Client: My starting design is a nanobody against UPF0434 protein CMJ21_06070 from Phycisphaerae.

The target is: MTEQIENRKSQITGSLDFELLEILVCPLTRSPLRQEGGELVGEVGGLRYPIREGIPILLIEEAALPDGVESLDAFKQRYADKIPQ

The nanobody is: EVQLVESGGGLVQPGGSLRLSCAASGFTSSNSVIGWFRQAPGQEREFVAWIAGSGGLTYYSDSAKGRFTISRDNAKNTVYLQMNSLKPEDTGVYFCAKIEVSSKGTMTWHSWGQGTQVTVSS

Structure prediction before any mutation:
């Protein structure tokens, strides 16, 4: 589900540069990302996103869950107050 | 009118160093993801490194990590690739490119420059 990303894009008029800056965050929590190994990891909650051939794959459905979290629904419940609407 | 122009390539001995430049025009490079790629004869273009945003998030391929450093000079709107401990397998044409983002959030590399030749040989 990429609804929040698409909504954020509609709020950025006339500049691809602004859209790119907003997109280079965790698409679920909007927190900053950092490189760990071959992945980008969100600072809030620790969702891990792959990079393929140099391209960040910032899609929630491609994310690996952090240790101790069994599902995306469990993640959303645990971090509900950190997930922007 | 978006352009990226590479420079700084040359002939260097193994173990040597080079700094490549990627001069941007037509856009503000600090608001974009700028990446370096390389292509050896007869091979596919290979990702090397990228740098993103004003915060300086960087990402390196396995072959670049530990030997190459990507950086940015915002005043010159230029991205650099510092290459140390060069090996013959680093030989190739080096290109920089800019990520474009579609309305659906799909990222692809665009605005490729013409490249700068790096040759590492004894």
């Amino acid at each position: 589900m990429t609804e929040q990303i698409e909504n954020r894009k509609s709020q950025i008029t006339g500049s691809l540069d602004f859209e790119l800056l907003e997109i280079l965050v965790c698409p679920l929590t909007r927190s900053p990302l950092r490189q760990e190994g071959g992945e980008l990891v969100g600072e809030v909650g620790g969702l891990r996103y792959p990079i393929r051939e140099g391209i960040p794959i910032l899609l929630i459905e491609e994310a690996a869950l952090p240790d101790g979290v069994e599902s995306l629904d469990a993640f959303k419940q645990r971090y509900a107050d950190k997930i922007p609407q | 009118e978006v352009q990226l122009v590479e420079s700084g390539g040359g002939l260097v001995q193994p173990g040597g160093s080079l700094r490549l430049s990627c001069a941007a025009s037509g856009f503000t490079s600090s608001n974009s993801v700028i990446g370096w790629f390389r292509q050896a004869p007869g091979q596919e273009r290979e990702f090397v490194a990228w740098i993103a945003g004003s915060g300086g998030l960087t990402y390196y391929s396995d072959s670049a990590k530990g030997r190459f450093t990507i950086s940015r000079d915002n005043a010159k709107n230029t991205v650099y690739l510092q290459m140390n401990s060069l090996k013959p397998e680093d030989t190739g044409v080096y290109f920089c490119a800019k990520i474009e983002v579609s309305s659906k959030g799909t990222m692809t590399w665009h605005s490729w420059g013409q490249g700068t030749q790096v040759t590492v040989s004894s």

How does it sit?

Consultant: With each chain numbered sequentially, rather than by an antibody scheme, its CDR2 places Trp50 against target Leu40 and Pro56, and Tyr59 against target Gln35, Gly38 and Ile51. CDR1 reaches target Asp17, while CDR3 covers target Leu20, Ile23, Leu24 and Ile55. All structures and effects here are computed, not measured.

Client: Binder Ser54, in CDR2, has no stable target contact. Is Ser54Gly expected to keep, gain or lose binding?

Consultant: It is likely to gain, and becomes the reference for comparison. Gly54 makes no steady contact either, but the binder shifts: its Trp50 and Ala52 reach target Leu24, while its Ser32 loses a hydrogen bond to target Asp17. Glycine's flexibility may let the loop settle better.

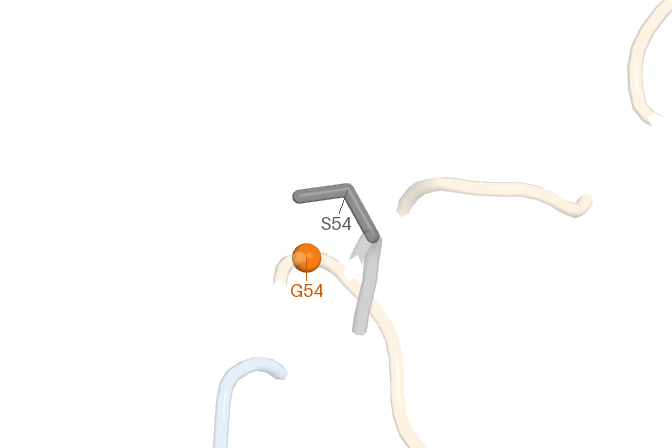
Ser54Gly, with the old side chain gray and the new orange; target residues, blue when shown, are too distant here. Here and below, any dashes link polar atoms that lie close in one sampled model; the text follows the consensus of the predictions, so the two can differ.

Client: Binder Asn31, in CDR1, now grazes target Glu22. Say what Asn31Asp does to the interaction.

Consultant: Nothing notable is predicted, so the reference stays. Asp31 has no lasting contact, suggesting that light touch matters little.

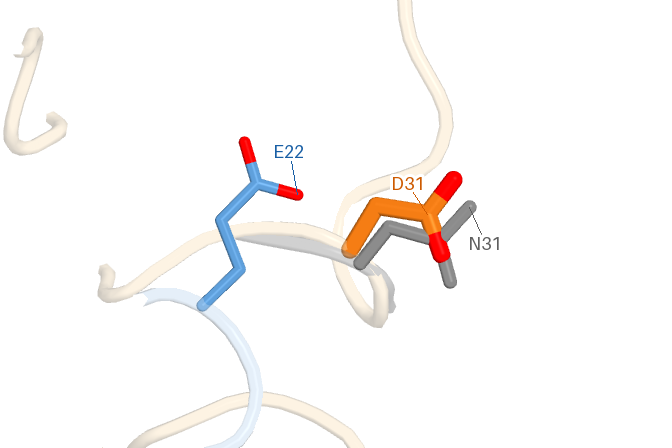
Asn31Asp beside target Glu22.

Client: In CDR3, Ser102 has no steady partner and Trp109 rests on target Ile55. Does Ser102Asp with Trp109Leu disrupt association?

Consultant: Yes, predicted association is severely disrupted, with no reliable pose. This mutant alone cannot show which mutation is responsible.

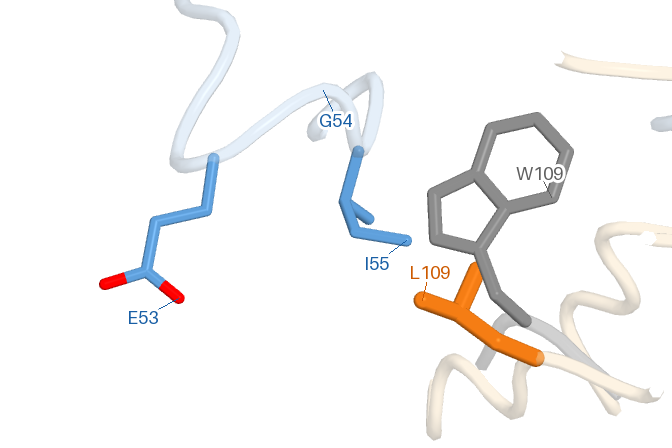
Trp109Leu overlaid on the reference pose, with target Glu53, Gly54 and Ile55.

Client: Binder Trp50 touches target Leu24, Leu40 and Pro56 and hydrogen-bonds to the target's Gly54 backbone. Should Trp50His keep, gain or lose binding?

Consultant: It is likely to lose heavily. No convincing pose emerges; histidine is probably too small and polar for this hydrophobic patch.

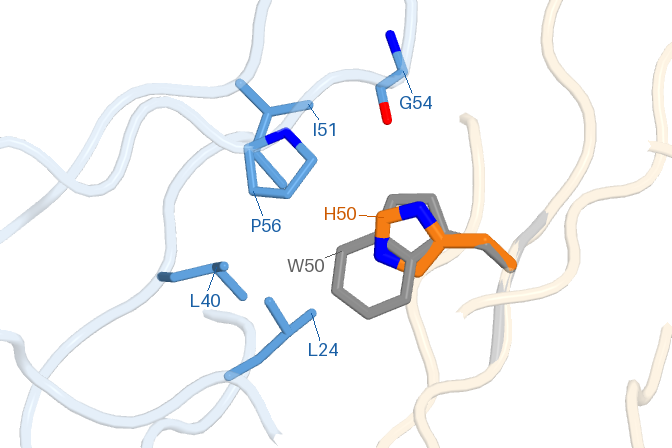
Trp50His overlaid on the reference pose, with target Leu24, Leu40, Gly54 and Pro56.

Client: In CDR2, Ala52 touches target Leu24, and Tyr59 both packs and hydrogen-bonds at target Gly38. What does Ala52Thr with Tyr59Leu do?

Consultant: The pair greatly loosens the modelled interaction, leaving no dependable pose. Losing tyrosine's ring and hydroxyl could explain it, but threonine may contribute.

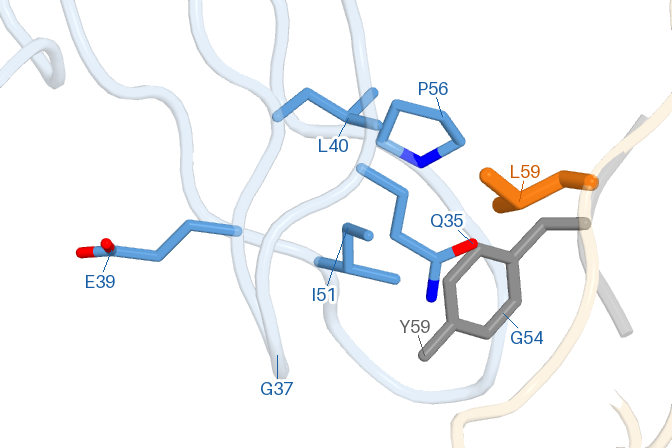
Tyr59Leu with target Gln35, Leu40 and Ile51.

Client: Does Ala52Tyr, at that same contact with target Leu24, disrupt association?

Consultant: Yes, predicted association weakens. Tyrosine meets target Glu22, Ile23 and Leu24 and hydrogen-bonds to their backbones, so the contacts don't explain the loss. Its bulk may be awkward to accommodate.

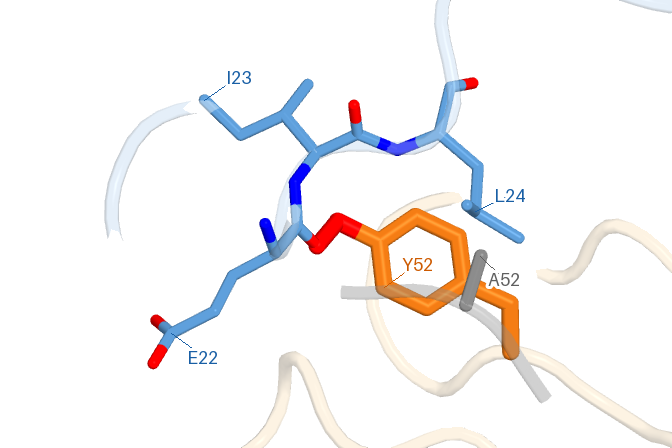
Ala52Tyr with target Glu22, Ile23 and Leu24.

Client: Lys98, in CDR3, has no regular target contact. Would Lys98His keep, gain or lose binding?

Consultant: It is likely to keep it, and is not carried forward. His98 also stays unengaged, and new contacts elsewhere, including a hydrogen bond from binder Trp109 to the target's Glu53 backbone, bring no evident benefit.

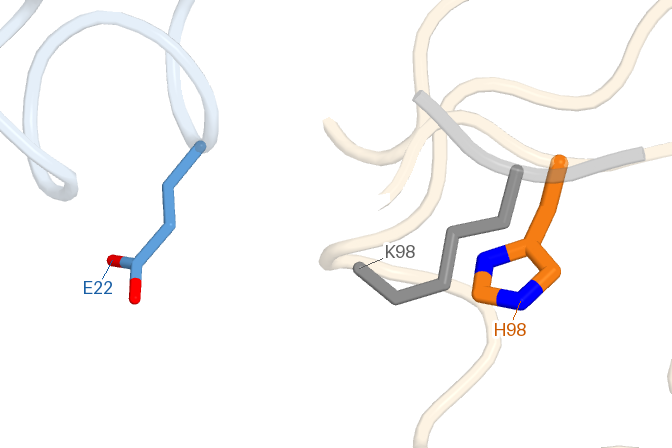
Lys98His with target Glu22.

Client: Ser103, also in CDR3, lacks a steady partner. Say what Ser103Phe does.

Consultant: The predicted interaction holds. Contacts rearrange elsewhere, but the ring finds nothing to settle against, which may be why it adds nothing.

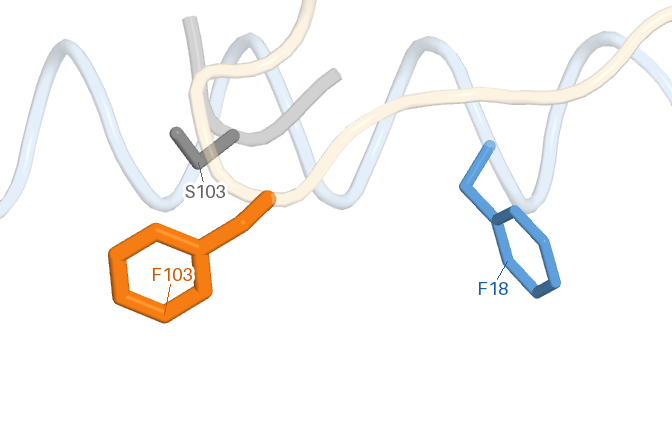
Ser103Phe with target Phe18.

Client: Does Ser103Val, at the same free position, disrupt association?

Consultant: No, computed association is unaffected. Binder Leu57 gains target Leu24, but valine itself stays free. The position seems tolerant, and the reference keeps serine.

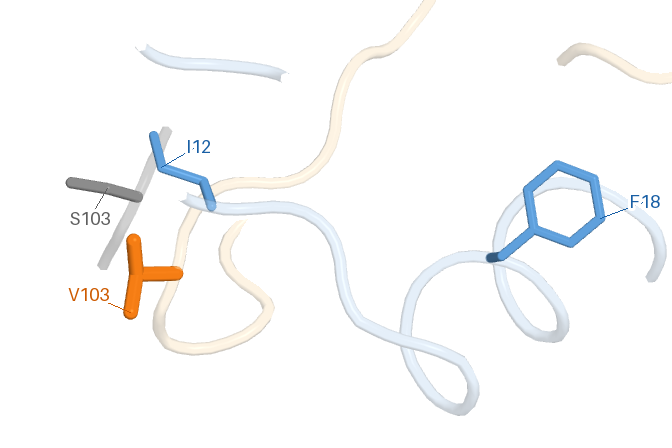
Ser103Val with target Ile12 and Phe18.

Client: Binder Tyr59 lies against target Gln35, Gly38 and Ile51. Is Tyr59Arg expected to keep, gain or lose binding?

Consultant: A large loss is likely, and the pose becomes uncertain. A flexible, charged chain presumably cannot reproduce the ring's packing and hydrogen bond.

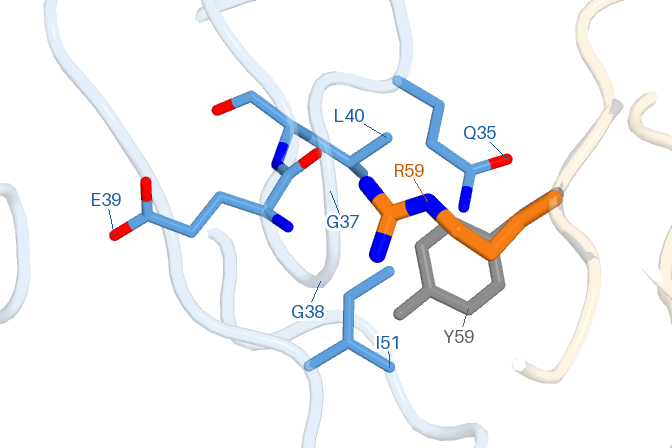
Tyr59Arg overlaid on the reference pose, with target Gln35, Gly38 and Ile51.

Client: Thr108, in CDR3, brushes target Ile55. What does Thr108Trp do to the interaction?

Consultant: It is expected to hold, leaving the reference unchanged. Tryptophan still only skims that residue, and the pose shifts, with gains and losses that apparently cancel.

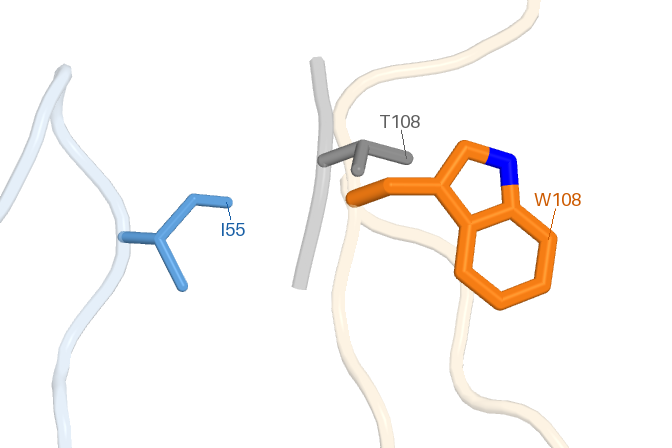
Thr108Trp with target Ile55.

Client: Does Tyr59Glu, replacing the binder's ring against target Gln35 and Ile51, disrupt association?

Consultant: Yes, severely in the prediction, with no trustworthy pose. Since both charges fare badly here, the missing tyrosine is the likely cause.

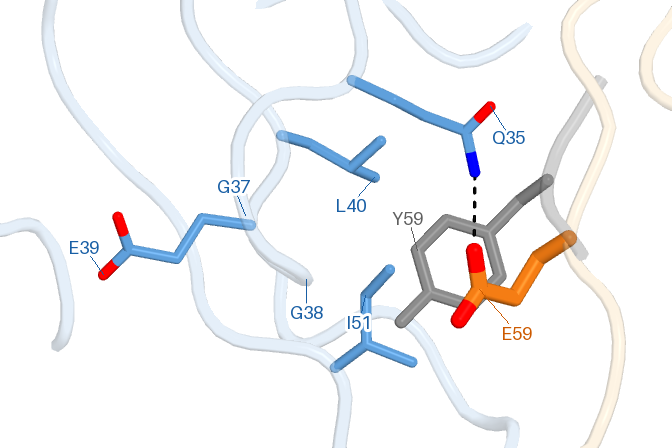
Tyr59Glu with target Gln35, Gly38 and Ile51.

Client: Binder Trp109 leans on target Ile55. Would Trp109Leu alone keep, gain or lose binding?

Consultant: It is likely to lose greatly, again without a credible pose. This mutation suffices to explain the earlier pair with Ser102Asp. Leucine is hydrophobic but probably lacks the necessary breadth.

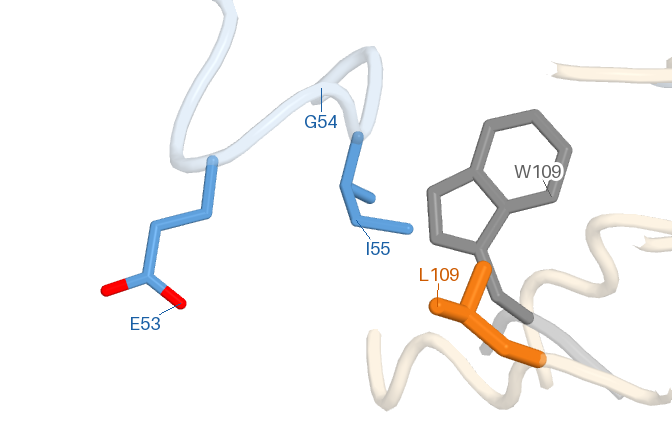
Trp109Leu overlaid on the reference pose, with target Glu53, Gly54 and Ile55.

Client: In CDR3, Ile99 grazes target Glu22 and Pro56, and Val101 just reaches target Glu22. Say what Ile99Leu with Val101Met does.

Consultant: The pair tightens the predicted interaction and becomes the reference. In a shifted pose, binder Leu99 meets target Leu20, and binder Met101 lies along target Glu19, Leu20 and Ile23. Better hydrophobic coverage of this helix is plausible, though neither mutation can be credited alone.

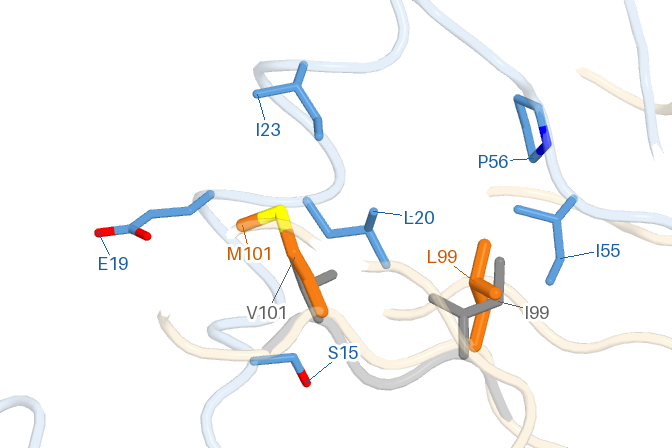
Ile99Leu and Val101Met with target Glu19, Leu20 and Ile23, the old binder overlaid on the new pose.

Client: Ser29, in CDR1, has no stable target contact. Does Ser29Leu disrupt association?

Consultant: No, predicted association is promoted, and this mutant becomes the reference. Leucine has no steady partner either, so the contacts leave the gain unexplained.

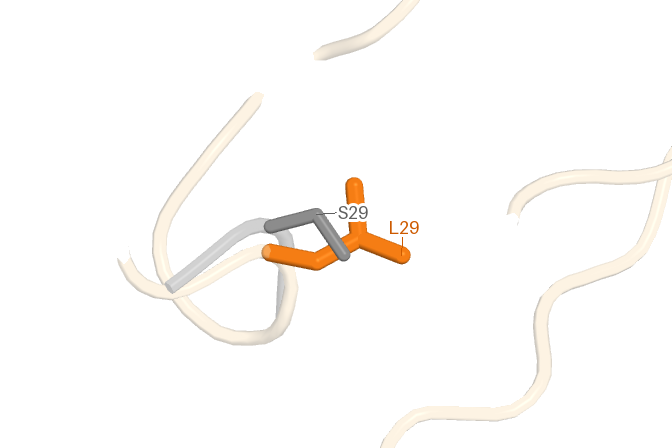
Ser29Leu, the old binder overlaid on the new pose.

Client: Gly26, in CDR1, likewise lacks a target partner. Should Gly26Asn keep, gain or lose binding?

Consultant: It is likely to lose. Asn26 stays unengaged, but the binder shifts, losing contacts that include the reference's salt bridge from binder Lys98 to target Asp17. Glycine may permit a loop shape that asparagine disfavors.

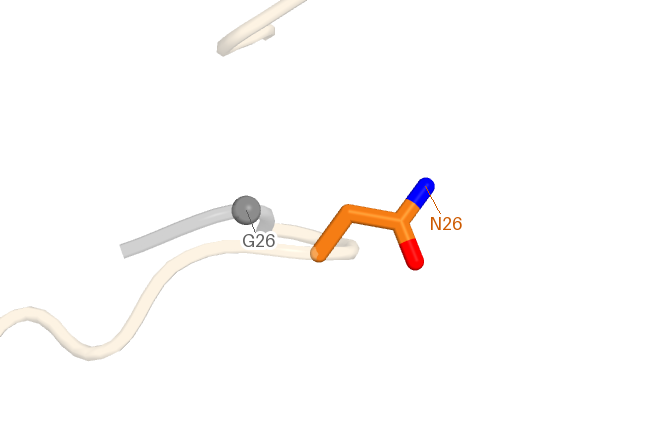
Gly26Asn, the old binder overlaid on the new pose.

Client: Binder Thr108 still brushes target Ile55. What does Thr108Met do?

Consultant: It greatly loosens the modelled interaction. Methionine grazes target Thr2 and Glu3, the pose moves, and the same salt bridge disappears. Tryptophan is tolerated in an earlier reference, so size alone is an unlikely cause; the altered pose may matter more.

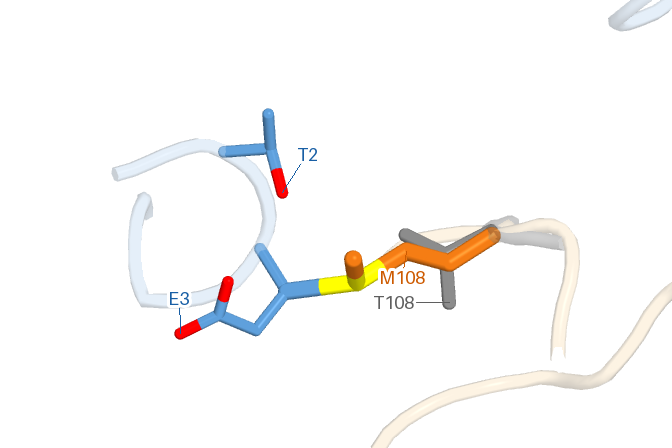
Thr108Met with target Thr2 and Glu3, the old binder overlaid on the new pose.

Client: Gly55, in CDR2, has no lasting target contact. Does Gly55Asn disrupt association?

Consultant: No, association is predicted to improve, making this the reference. Asn55 gains no steady contact and some packing elsewhere is lost, so the reason is unclear.

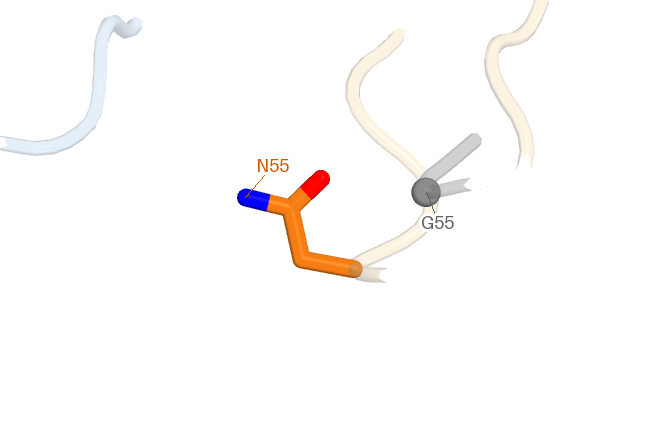
Gly55Asn, with no target residue near enough to draw.

Client: Which design is best overall?

Consultant: The one combining Ser29Leu, Ser54Gly, Gly55Asn, Ile99Leu and Val101Met, predicted to bind far better than the start: EVQLVESGGGLVQPGGSLRLSCAASGFTLSNSVIGWFRQAPGQEREFVAWIAGGNGLTYYSDSAKGRFTISRDNAKNTVYLQMNSLKPEDTGVYFCAKLEMSSKGTMTWHSWGQGTQVTVSS

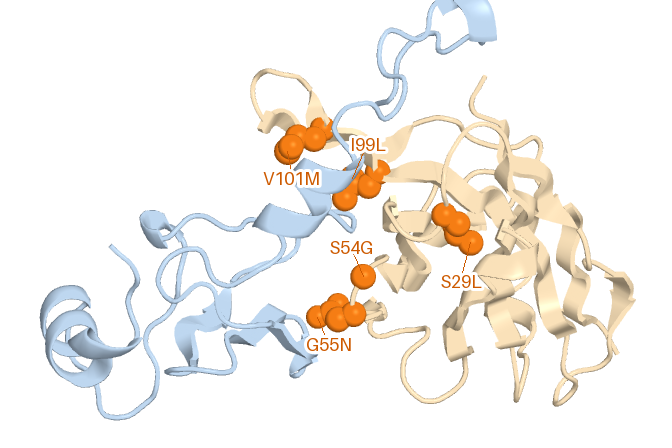
The final complex, with the target pale blue, the binder pale orange and side chains differing from the start as orange spheres.

Client: What does this target want from a binder?

Consultant: The predictions favor large aromatic anchors: binder Trp50 over target Leu24, Leu40 and Pro56, binder Tyr59 against target Gln35 and Ile51, and binder Trp109 on target Ile55. The first two also hydrogen-bond to the target backbone, at Gly54 and Gly38 respectively. Alongside them, the hydrophobic binder pair Leu99 and Met101 covers the target helix around Leu20, while binder Ser32 and Lys98 offer target Asp17 a hydrogen bond and a salt bridge.

Away from direct contact, the predictions prefer binder Gly26, Leu29, Gly54 and Asn55. They argue against tyrosine at binder position 52, methionine at 108, and smaller or charged replacements for the aromatic anchors.